# Fitting a helical minibinder to ribosomal protein S23

A phenylalanine juts from a helix of bacterial ribosomal protein S23, flanked by asparagines, with basic residues in one direction and glutamates in the other. This surface is the target for a 75-residue minibinder. All structures and effects described here come from computational prediction, not measurement, and real binding may differ.

Target sequence: MELVKQIYKLTENFPSSEAYGLSSQMRRAAVSMPSNIAEGSRRSSKKDFRNFLFNAFGSGAELETQVELVRSLSFGEKLNYQKVDNLLSEVMKMLNTMIFKSNL

Starting binder: MTEKEKKKQEILDFVNKQVGNPVFLLTTALENIIEFAGESGTEEDDIKFYESLLKRAKENLKLVLFVAKIRLKKL

In silico complex, binder last:
Amino acid sequence: MELVKQIYKLTENFPSSEAYGLSSQMRRAAVSMPSNIAEGSRRSSKKDFRNFLFNAFGSGAELETQVELVRSLSFGEKLNYQKVDNLLSEVMKMLNTMIFKSNL
Amino acid sequence: MTEKEKKKQEILDFVNKQVGNPVFLLTTALENIIEFAGESGTEEDDIKFYESLLKRAKENLKLVLFVAKIRLKKL
């Protein structure tokens, strides 16, 4: 949940004219990650759990690219990415490990 | 090495780093589609799930290339 809070903080700094669609997409991707992990953990099927983990990983990869898009835009040069970069990297490494462990 | 050459190398390093997770998702989705296609009684829902992941990975890779293009124009 900390990653979700940091994405909301980051996107609050977006100018309304430029950020409407991108802000919404980033927040959706951020919320999707813990939602899929939690839903997957409640499933009794190993296959279902893995599929929820793949959804979370896909959302995280999308969010990573969206953050890099923001970083490349003029309004994004002023923002602080340190917490988001650290948390997202950590979550993606965890998801990769969980996916490999469940398959191996 | 010129300043421009250093910036071009940084963009290349960015692309190589950023494609990793989308490529992993892409290859994993393809491997599962191929595996299910080879099995008797393969469920259509499983194939559709991995096809959706494949499509998402492809769109993400397009966005990575778009970001790289923006950064190249700034050189």
């Amino acid at each position: 949940m900390e990653l979700v809070k940091q994405i909301y903080k980051l996107t609050e700094n977006f100018p309304s004219s430029e950020a409407y669609g991108l802000s919404s997409q980033m927040r959706r991707a951020a919320v999707s990650m813990p939602s899929n992990i939690a839903e997957g953990s409640r499933r009794s099927s190993k296959k279902d759990f893995r599929n929820f983990l793949f959804n979370a990983f896909g959302s995280g990869a999308e969010l990573e690219t969206q953050v890099e898009l923001v970083r490349s835009l003029s309004f994004g040069e002023k923002l602080n990415y340190q917490k988001v970069d650290n948390l997202l990297s950590e979550v993606m490494k965890m998801l990769n490990t969980m996916i490999f462990k469940s398959n191996l | 090495m010129t300043e421009k050459e250093k910036k071009k190398q940084e963009i290349l390093d960015f692309v190589n780093k950023q494609v990793g997770n989308p490529v992993f998702l892409l290859t994993t989705a393809l491997e599962n589609i191929i595996e299910f296609a080879g099995e008797s009684g393969t469920e259509e829902d499983d194939i559709k799930f991995y096809e959706s992941l494949l499509k998402r990975a492809k769109e993400n890779l397009k966005l990575v290339l778009f970001v790289a293009k923006i950064r190249l124009k700034k050189l």

That phenylalanine is target Phe54. The binder lays two helices beside it, the first covering target Phe57 and the second running from target Lys47 to Ser72. Every change is made in the binder, and each mutant is compared with the reference, the best design up to that point.

## The helix faces around target Phe54

True or false: the Glu43Pro, Leu54Met mutant is predicted to outperform the starting binder. True, and it becomes the reference. Neither position touches the target steadily, before or after, so the effect is probably indirect; proline may settle the start of the second helix. Elsewhere, binder Gln18 gains a hydrogen bond to target Thr65, and binder Leu25 meets target Phe54.

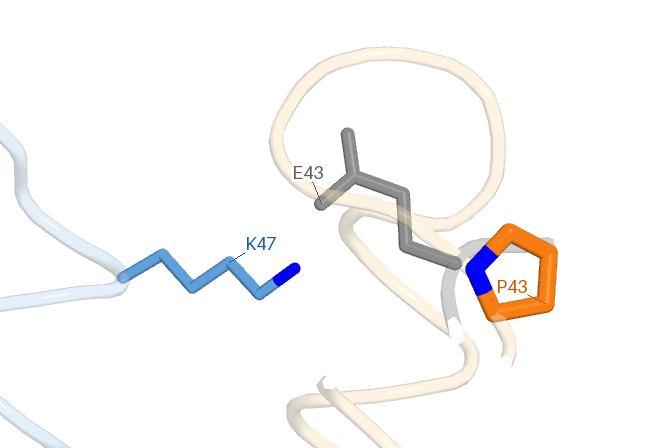
Glu43Pro near target Lys47, with the old side chain gray, the new one orange and the target blue. Throughout, dashed lines are the polar contacts of just the one model drawn; only those that persist from model to model count as bonds in the text.

Are Phe14Tyr and Leu25Gln expected to increase affinity? No; a large decrease is expected, and the binder cannot be placed reliably. In the reference, Phe14 rests against target Glu68, and Leu25 against target Phe54 and Phe57. A polar amide plausibly suits those rings poorly, though the tyrosine may share the blame.

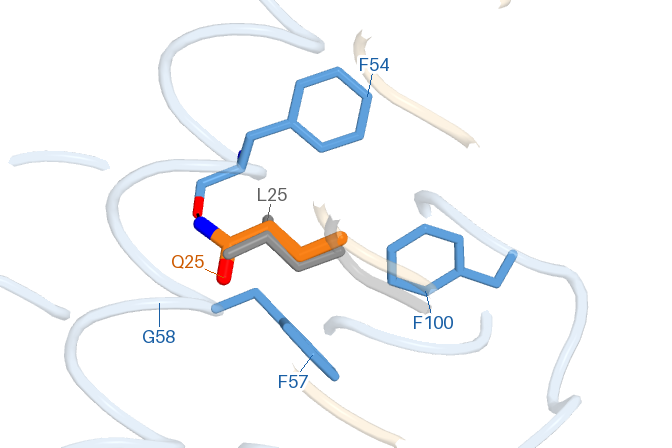
Leu25Gln with target Phe54, Phe57, Gly58 and Phe100.

Would you keep Phe14Tyr with Arg71Gly, or drop it? Drop it; predicted binding suffers badly, leaving no dependable bound arrangement. Glycine cannot supply binder Arg71's salt bridge to target Glu68 or its hydrogen bond to target Ser72, and it tends to loosen helices. Again, Phe14Tyr cannot be judged separately.

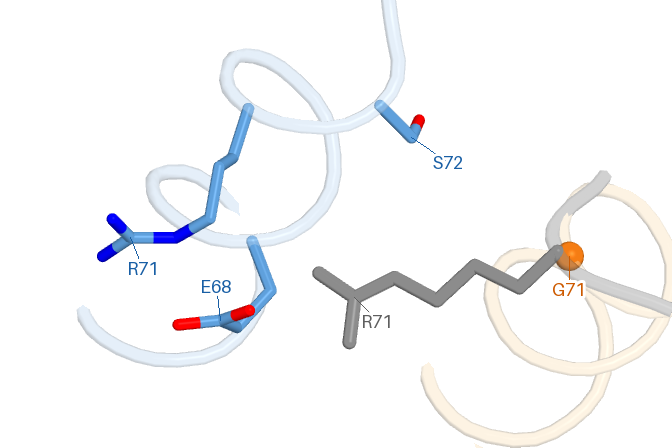
Binder Arg71Gly with target Glu68, Arg71 and Ser72.

True or false: Gly20Asp with Phe49Tyr would outperform the reference in modelled binding. True, and both changes carry forward. Binder Phe49 leans on target Asn51, Phe54 and Asn55, whereas tyrosine hydrogen-bonds to Asn55 and the Asn51 backbone. The hydroxyl seems suited to this polar patch. Position 20 has no lasting contact, but replacing its glycine may steady the first helix.

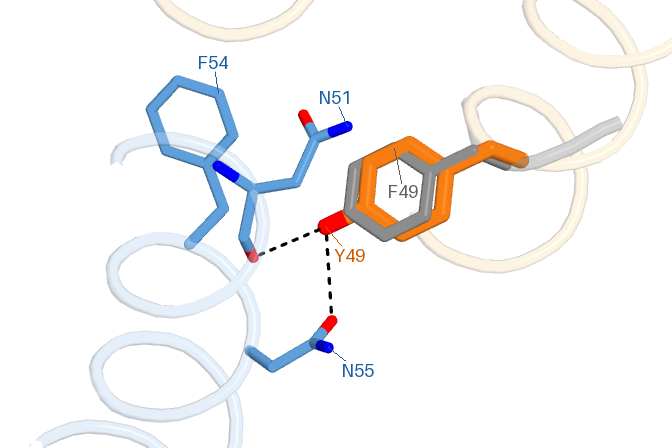
Phe49Tyr with target Asn51, Phe54 and Asn55.

## The first helix and the turn into the second

Are Phe24Trp, Ser40Asp and Asn60Tyr expected to raise affinity? No; a decrease is expected. Trp24 retains target Phe57, Asn96 and Ile99 as neighbours, Asp40 adds a hydrogen bond to target Ser45, and Tyr60 reaches target Ala61. However, binder Thr28 leaves target Ile99 and binder Val64 leaves target Thr65, suggesting that the larger rings disturb the fit nearby.

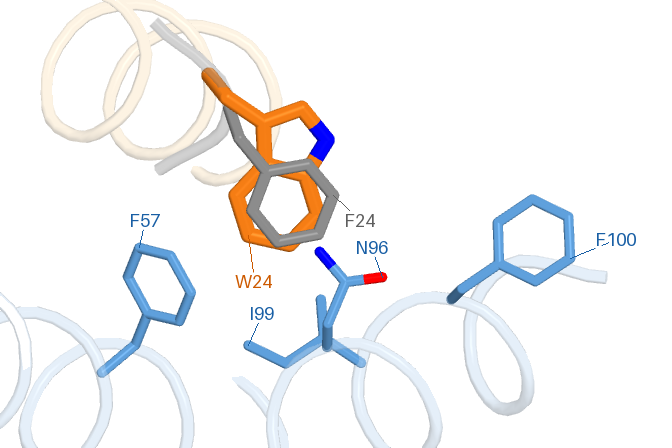
Phe24Trp with target Phe57, Asn96, Ile99 and Phe100.

Would you keep or drop Phe24Leu with Asn32Glu? Drop it; computed binding suffers. Leu24 touches target Phe100 instead of Phe57, Asn96 and Ile99. Glu32 forms a salt bridge with target Arg50 but gives up asparagine's hydrogen bonds to target Asn51 and the Lys47 backbone. The new charge pair apparently cannot repay the combined losses.

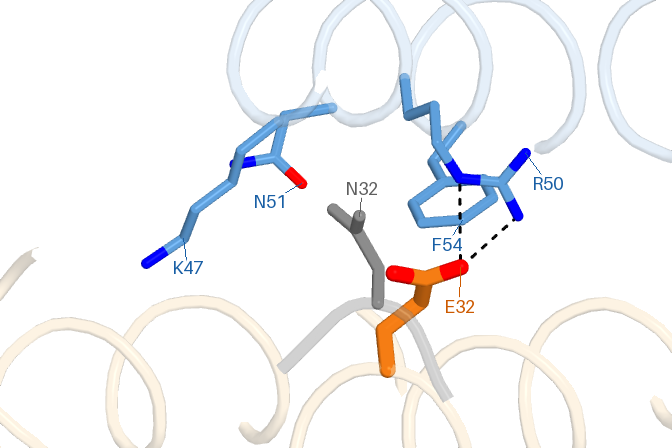
Asn32Glu with target Lys47, Arg50, Asn51 and Phe54.

True or false: the Gln18Arg, Ser40His mutant is predicted to beat the reference. False; it should underperform. Arg18 trades a hydrogen bond to target Thr65 for a salt bridge to target Glu68, while His40 preserves the loop's backbone bond to target Lys47. Since binder Arg71 already pairs with that glutamate, another arginine may add little.

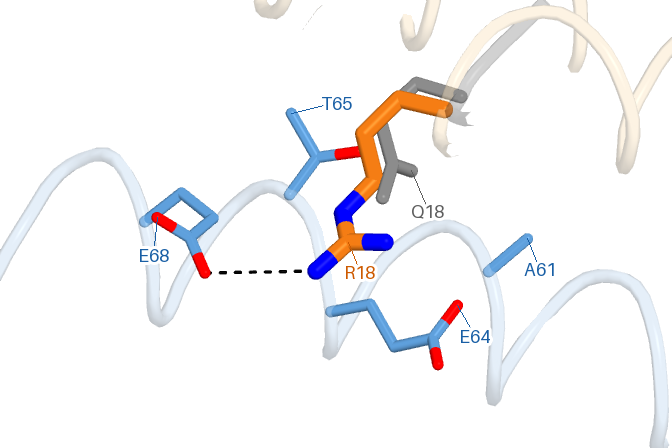
Gln18Arg with target Ala61, Glu64, Thr65 and Glu68.

Is Asn21Met with Phe36Trp expected to strengthen binding? No; weaker binding is expected. Met21 still lies against target Phe57 and Ala61 but lacks asparagine's hydrogen bond to target Glu64. Trp36 meets the same target residues as phenylalanine, Lys46 and Lys47. The missing bond may matter, as may one lost between binder Asn32 and target Arg50.

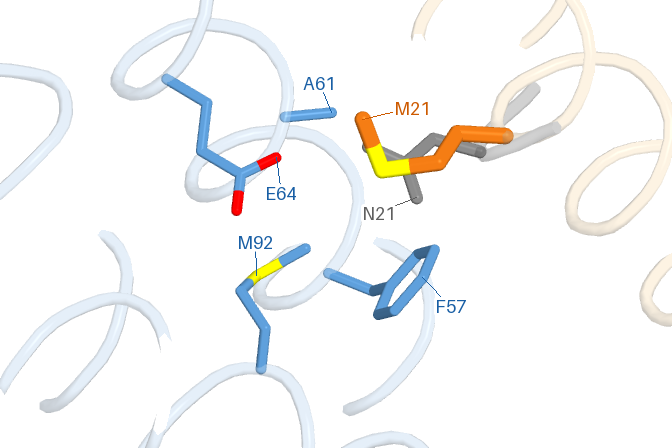
Asn21Met with target Phe57, Ala61, Glu64 and Met92.

Would you keep Pro43Glu with Tyr49Phe, which restores the starting residues there? Drop it; modelled binding weakens. Phe49 stays beside target Asn51 and Asn55 but cannot hydrogen-bond to them, and position 43 remains off the interface. Either the hydroxyl or proline's influence on helix shape could account for the difference.

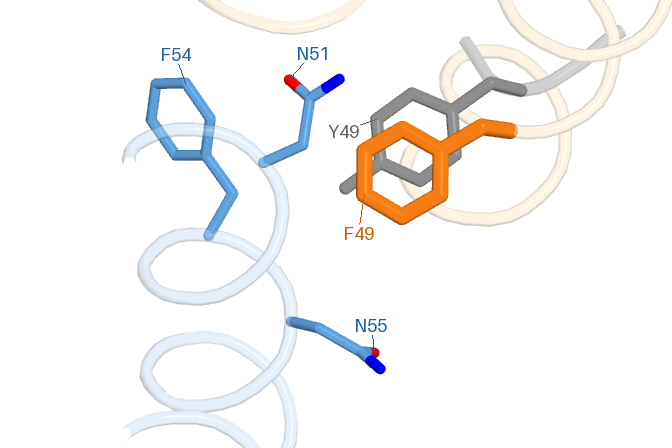
Tyr49Phe with target Asn51, Phe54 and Asn55.

## The aromatic patch and the acidic stretch

True or false: Ala29Phe with Ile70Gly is predicted to bind better than the reference. False; it does far worse, and its position on the target is uncertain. Binder Ala29 sits against target Phe54, where a ring probably has too little room. Glycine also removes the side chain touching target Ser72 and may weaken the second helix.

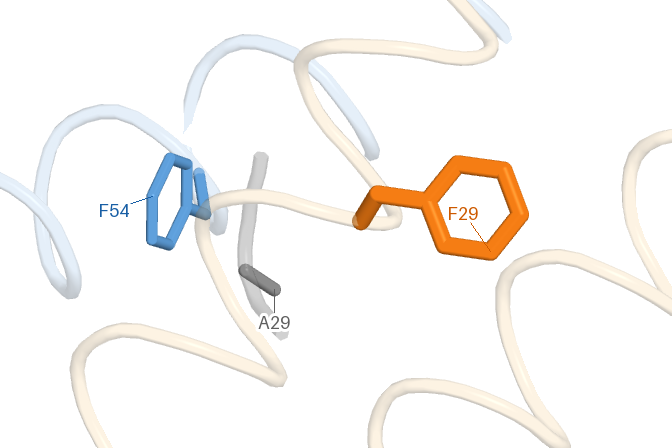
Ala29Phe beside target Phe54, with the mutant laid onto the reference's pose.

Are Phe36Glu and Arg71His expected to increase affinity? No; a steep decrease is expected. Binder His71 touches target Ser72 but loses arginine's hydrogen bonds and its salt bridge to target Glu68. Glu36 loses contact with target Lys46 and meets Lys47 without forming a salt bridge. Both ends of the interface appear to loosen.

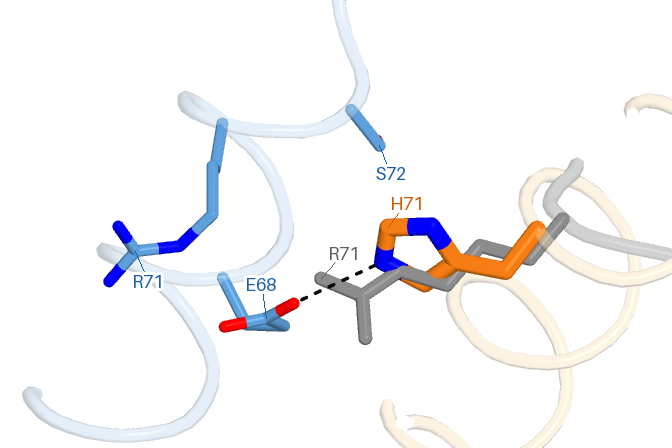
Binder Arg71His with target Glu68, Arg71 and Ser72.

Would you keep or drop Arg56Trp with Val64Lys? Drop it; predicted binding falls sharply. Arg56 hydrogen-bonds to target Ser59 and pairs with target Glu62, whereas tryptophan shifts to target Gly58 and Ala61 and offers no charge. Lys64 only grazes target Thr65, against which valine rests. Both changes plausibly spoil the fit along this polar stretch.

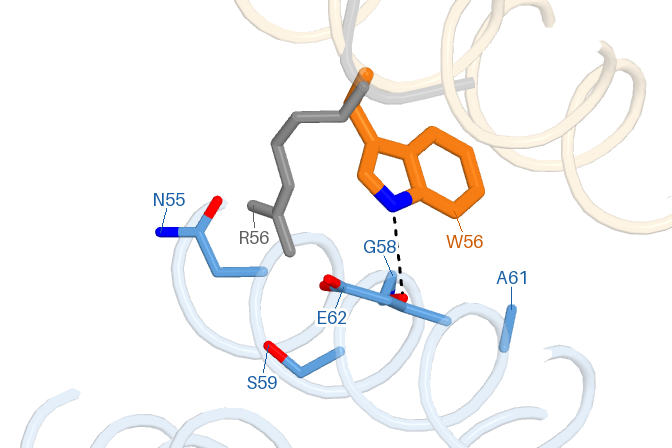
Arg56Trp with target Asn55, Gly58, Ser59, Ala61 and Glu62.

True or false: Asn21Ser, Leu25Val and Tyr49Phe together would outperform the reference in computed binding. False; they underperform. Ser21 preserves asparagine's contacts, including the hydrogen bond to target Glu64. Likelier costs are that the shorter Val25 no longer reaches target Phe54 and that Phe49 makes none of tyrosine's hydrogen bonds.

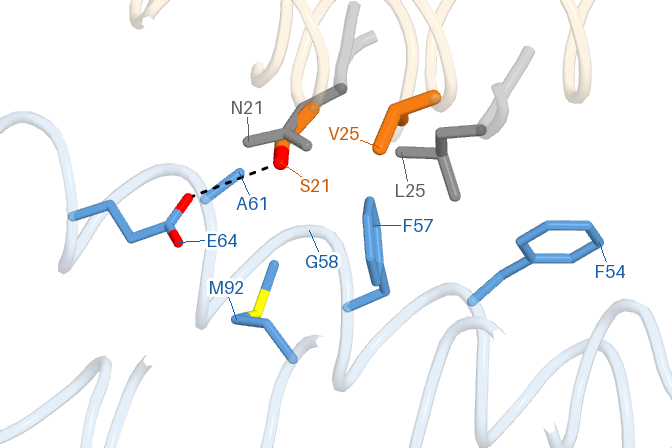
Asn21Ser and Leu25Val with target Phe54, Phe57, Ala61 and Glu64.

Are Phe24Thr, Thr28Leu and Arg56Leu expected to raise affinity? No; it is expected to fall. Thr24 has no steady hold on the target, and Leu28 keeps target Phe54 but loses Ile99. Leu56 touches target Gly58 in place of arginine's polar links to Ser59 and Glu62. Lost hydrophobic cover and lost charge pairing may both contribute.

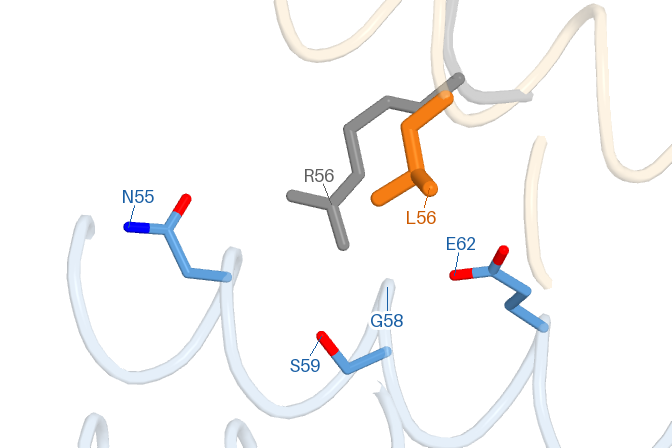
Arg56Leu with target Asn55, Gly58, Ser59 and Glu62.

Would you keep the Thr28Tyr, Val67Ser mutant? Drop it; modelled binding suffers greatly. Tyr28 contacts target Phe54 and Ile99, just as threonine does. Ser67 keeps target Leu69 but loses Glu68, and binder Arg71 loses its hydrogen bond to target Ser72. Crowding by tyrosine or poorer burial by serine is possible, but these modest shifts do not explain so large a decline.

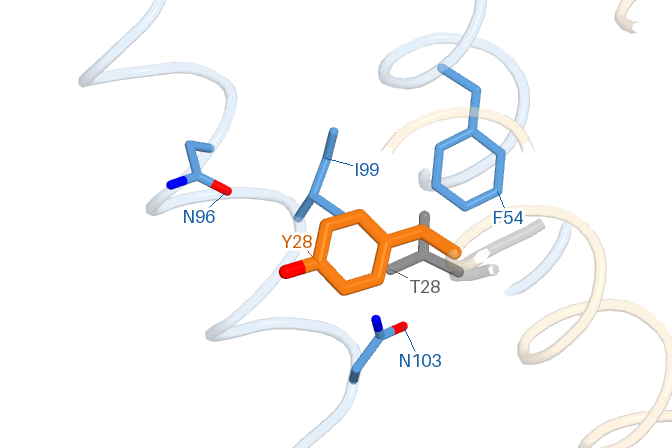
Thr28Tyr with target Phe54, Asn96, Ile99 and Asn103.

True or false: Phe24Gln with Ser40Trp is predicted to outperform the reference. False; it should bind less well. Gln24 moves from target Phe57, Asn96 and Ile99 to Phe100, much as leucine does. Trp40 simply retains the backbone bond to target Lys47. Losing the phenyl ring seems the likelier cost, although no mutant isolates it.

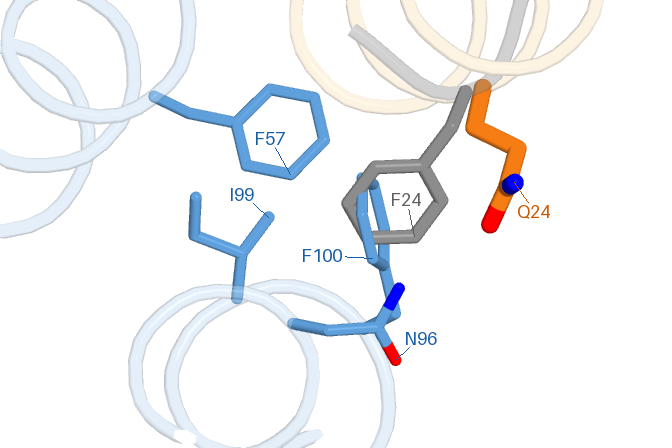
Phe24Gln with target Phe57, Asn96, Ile99 and Phe100.

## Polar partners along the target helix

Are Tyr49Val and Arg71Lys expected to increase affinity? No; about the same affinity is expected, and the reference stays. Binder Lys71 keeps the salt bridge to target Glu68, unlike glycine or histidine, suggesting that charge is what counts there. Val49 hardly reaches target Asn51, so tyrosine's hydrogen bonds appear dispensable in this setting. New contacts may compensate, including binder Leu53 with target Phe54 and binder Gln18 with target Glu64.

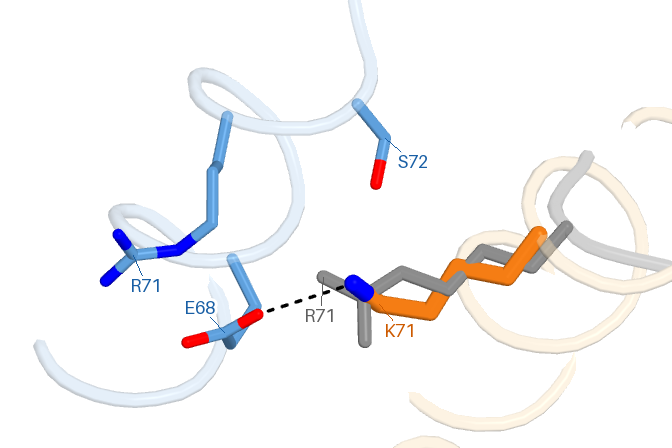
Binder Arg71Lys with target Glu68, Arg71 and Ser72.

Would you keep or drop Asn32Asp with Asn60Arg? Drop it; predicted binding is much weaker. Like glutamate, Asp32 pairs with target Arg50 but forfeits the hydrogen bonds to target Lys47 and Asn51. Arg60 loses the bond to target Thr65 and touches target Glu62 without a salt bridge. Neutral amides may match this geometry better than charged groups.

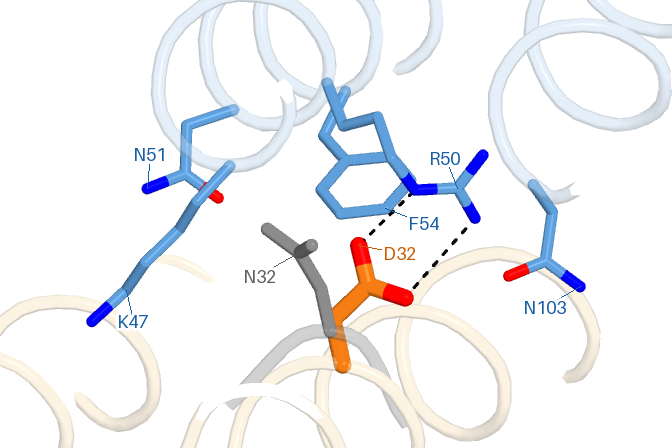
Asn32Asp with target Lys47, Arg50, Asn51, Phe54 and Asn103.

True or false: the Lys17Arg, Pro22Ser, Val64Thr mutant is predicted to outperform the reference. True, by a wide margin, and it takes over as the reference. Lys17 merely brushes target Glu64, while arginine lies against it and forms a salt bridge. Binder Thr64, similar to valine in shape, adds a hydrogen bond to target Thr65. Position 22 has no steady contact, but removing proline may relax the first helix. The credit cannot be divided among these changes.

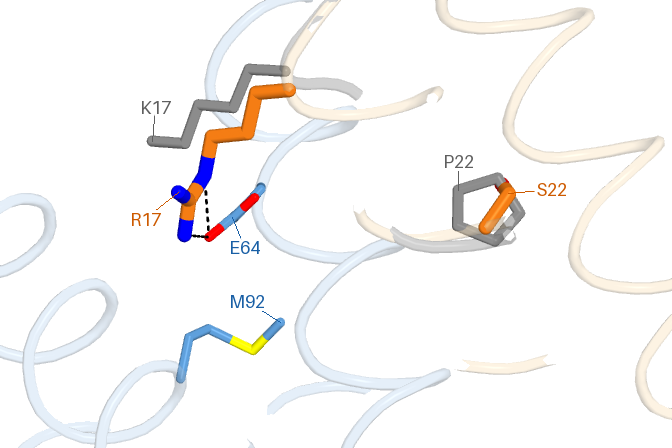
Lys17Arg and Pro22Ser with target Glu64 and Met92.

## The whole interface

This last mutant is the best design overall and is predicted to bind far better than the start. It carries Lys17Arg, Gly20Asp, Pro22Ser, Glu43Pro, Phe49Tyr, Leu54Met and Val64Thr.

Final binder: MTEKEKKKQEILDFVNRQVDNSVFLLTTALENIIEFAGESGTPEDDIKYYESLMKRAKENLKLTLFVAKIRLKKL

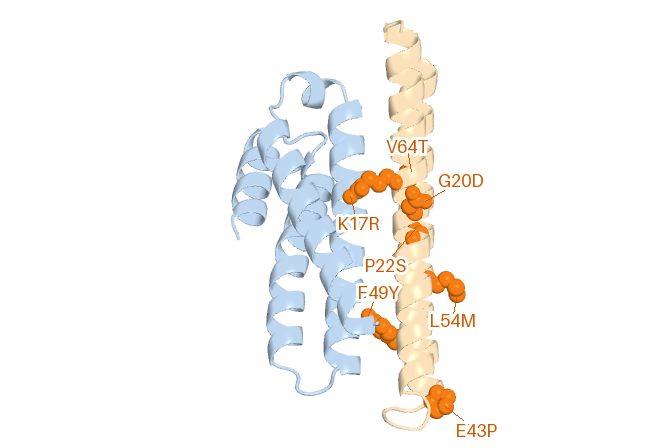
The final complex, with the target pale blue, the binder pale orange and side chains that differ from the start as orange spheres.

What does this target want from a binder? Because the changes come in groups, each preference is an inference. The predictions favor a snug, largely hydrophobic centre, with binder Phe24, Leu25, Thr28 and a small Ala29 covering target Phe54, Phe57 and Ile99. Farther along, binder Val67 covers target Glu68 and Leu69.

Around that centre, they favor long, positive side chains facing the glutamates: binder Arg17 for target Glu64, binder Arg56 for target Glu62, and arginine or lysine at binder position 71 for target Glu68. They also favor neutral hydrogen bonding, from binder Gln18, Asn60 and Thr64 to target Thr65, from binder Asn21 to target Glu64, and from binder Asn32 to target Lys47, Arg50 and Asn51. At binder position 49, mutants with tyrosine fare better than those with phenylalanine, though valine can be tolerated.

The predictions weigh against glycine in the helices, extra bulk or polar replacements in the hydrophobic centre, acids at binder position 32, and giving up a well-placed hydrogen bond merely to bring opposite charges together.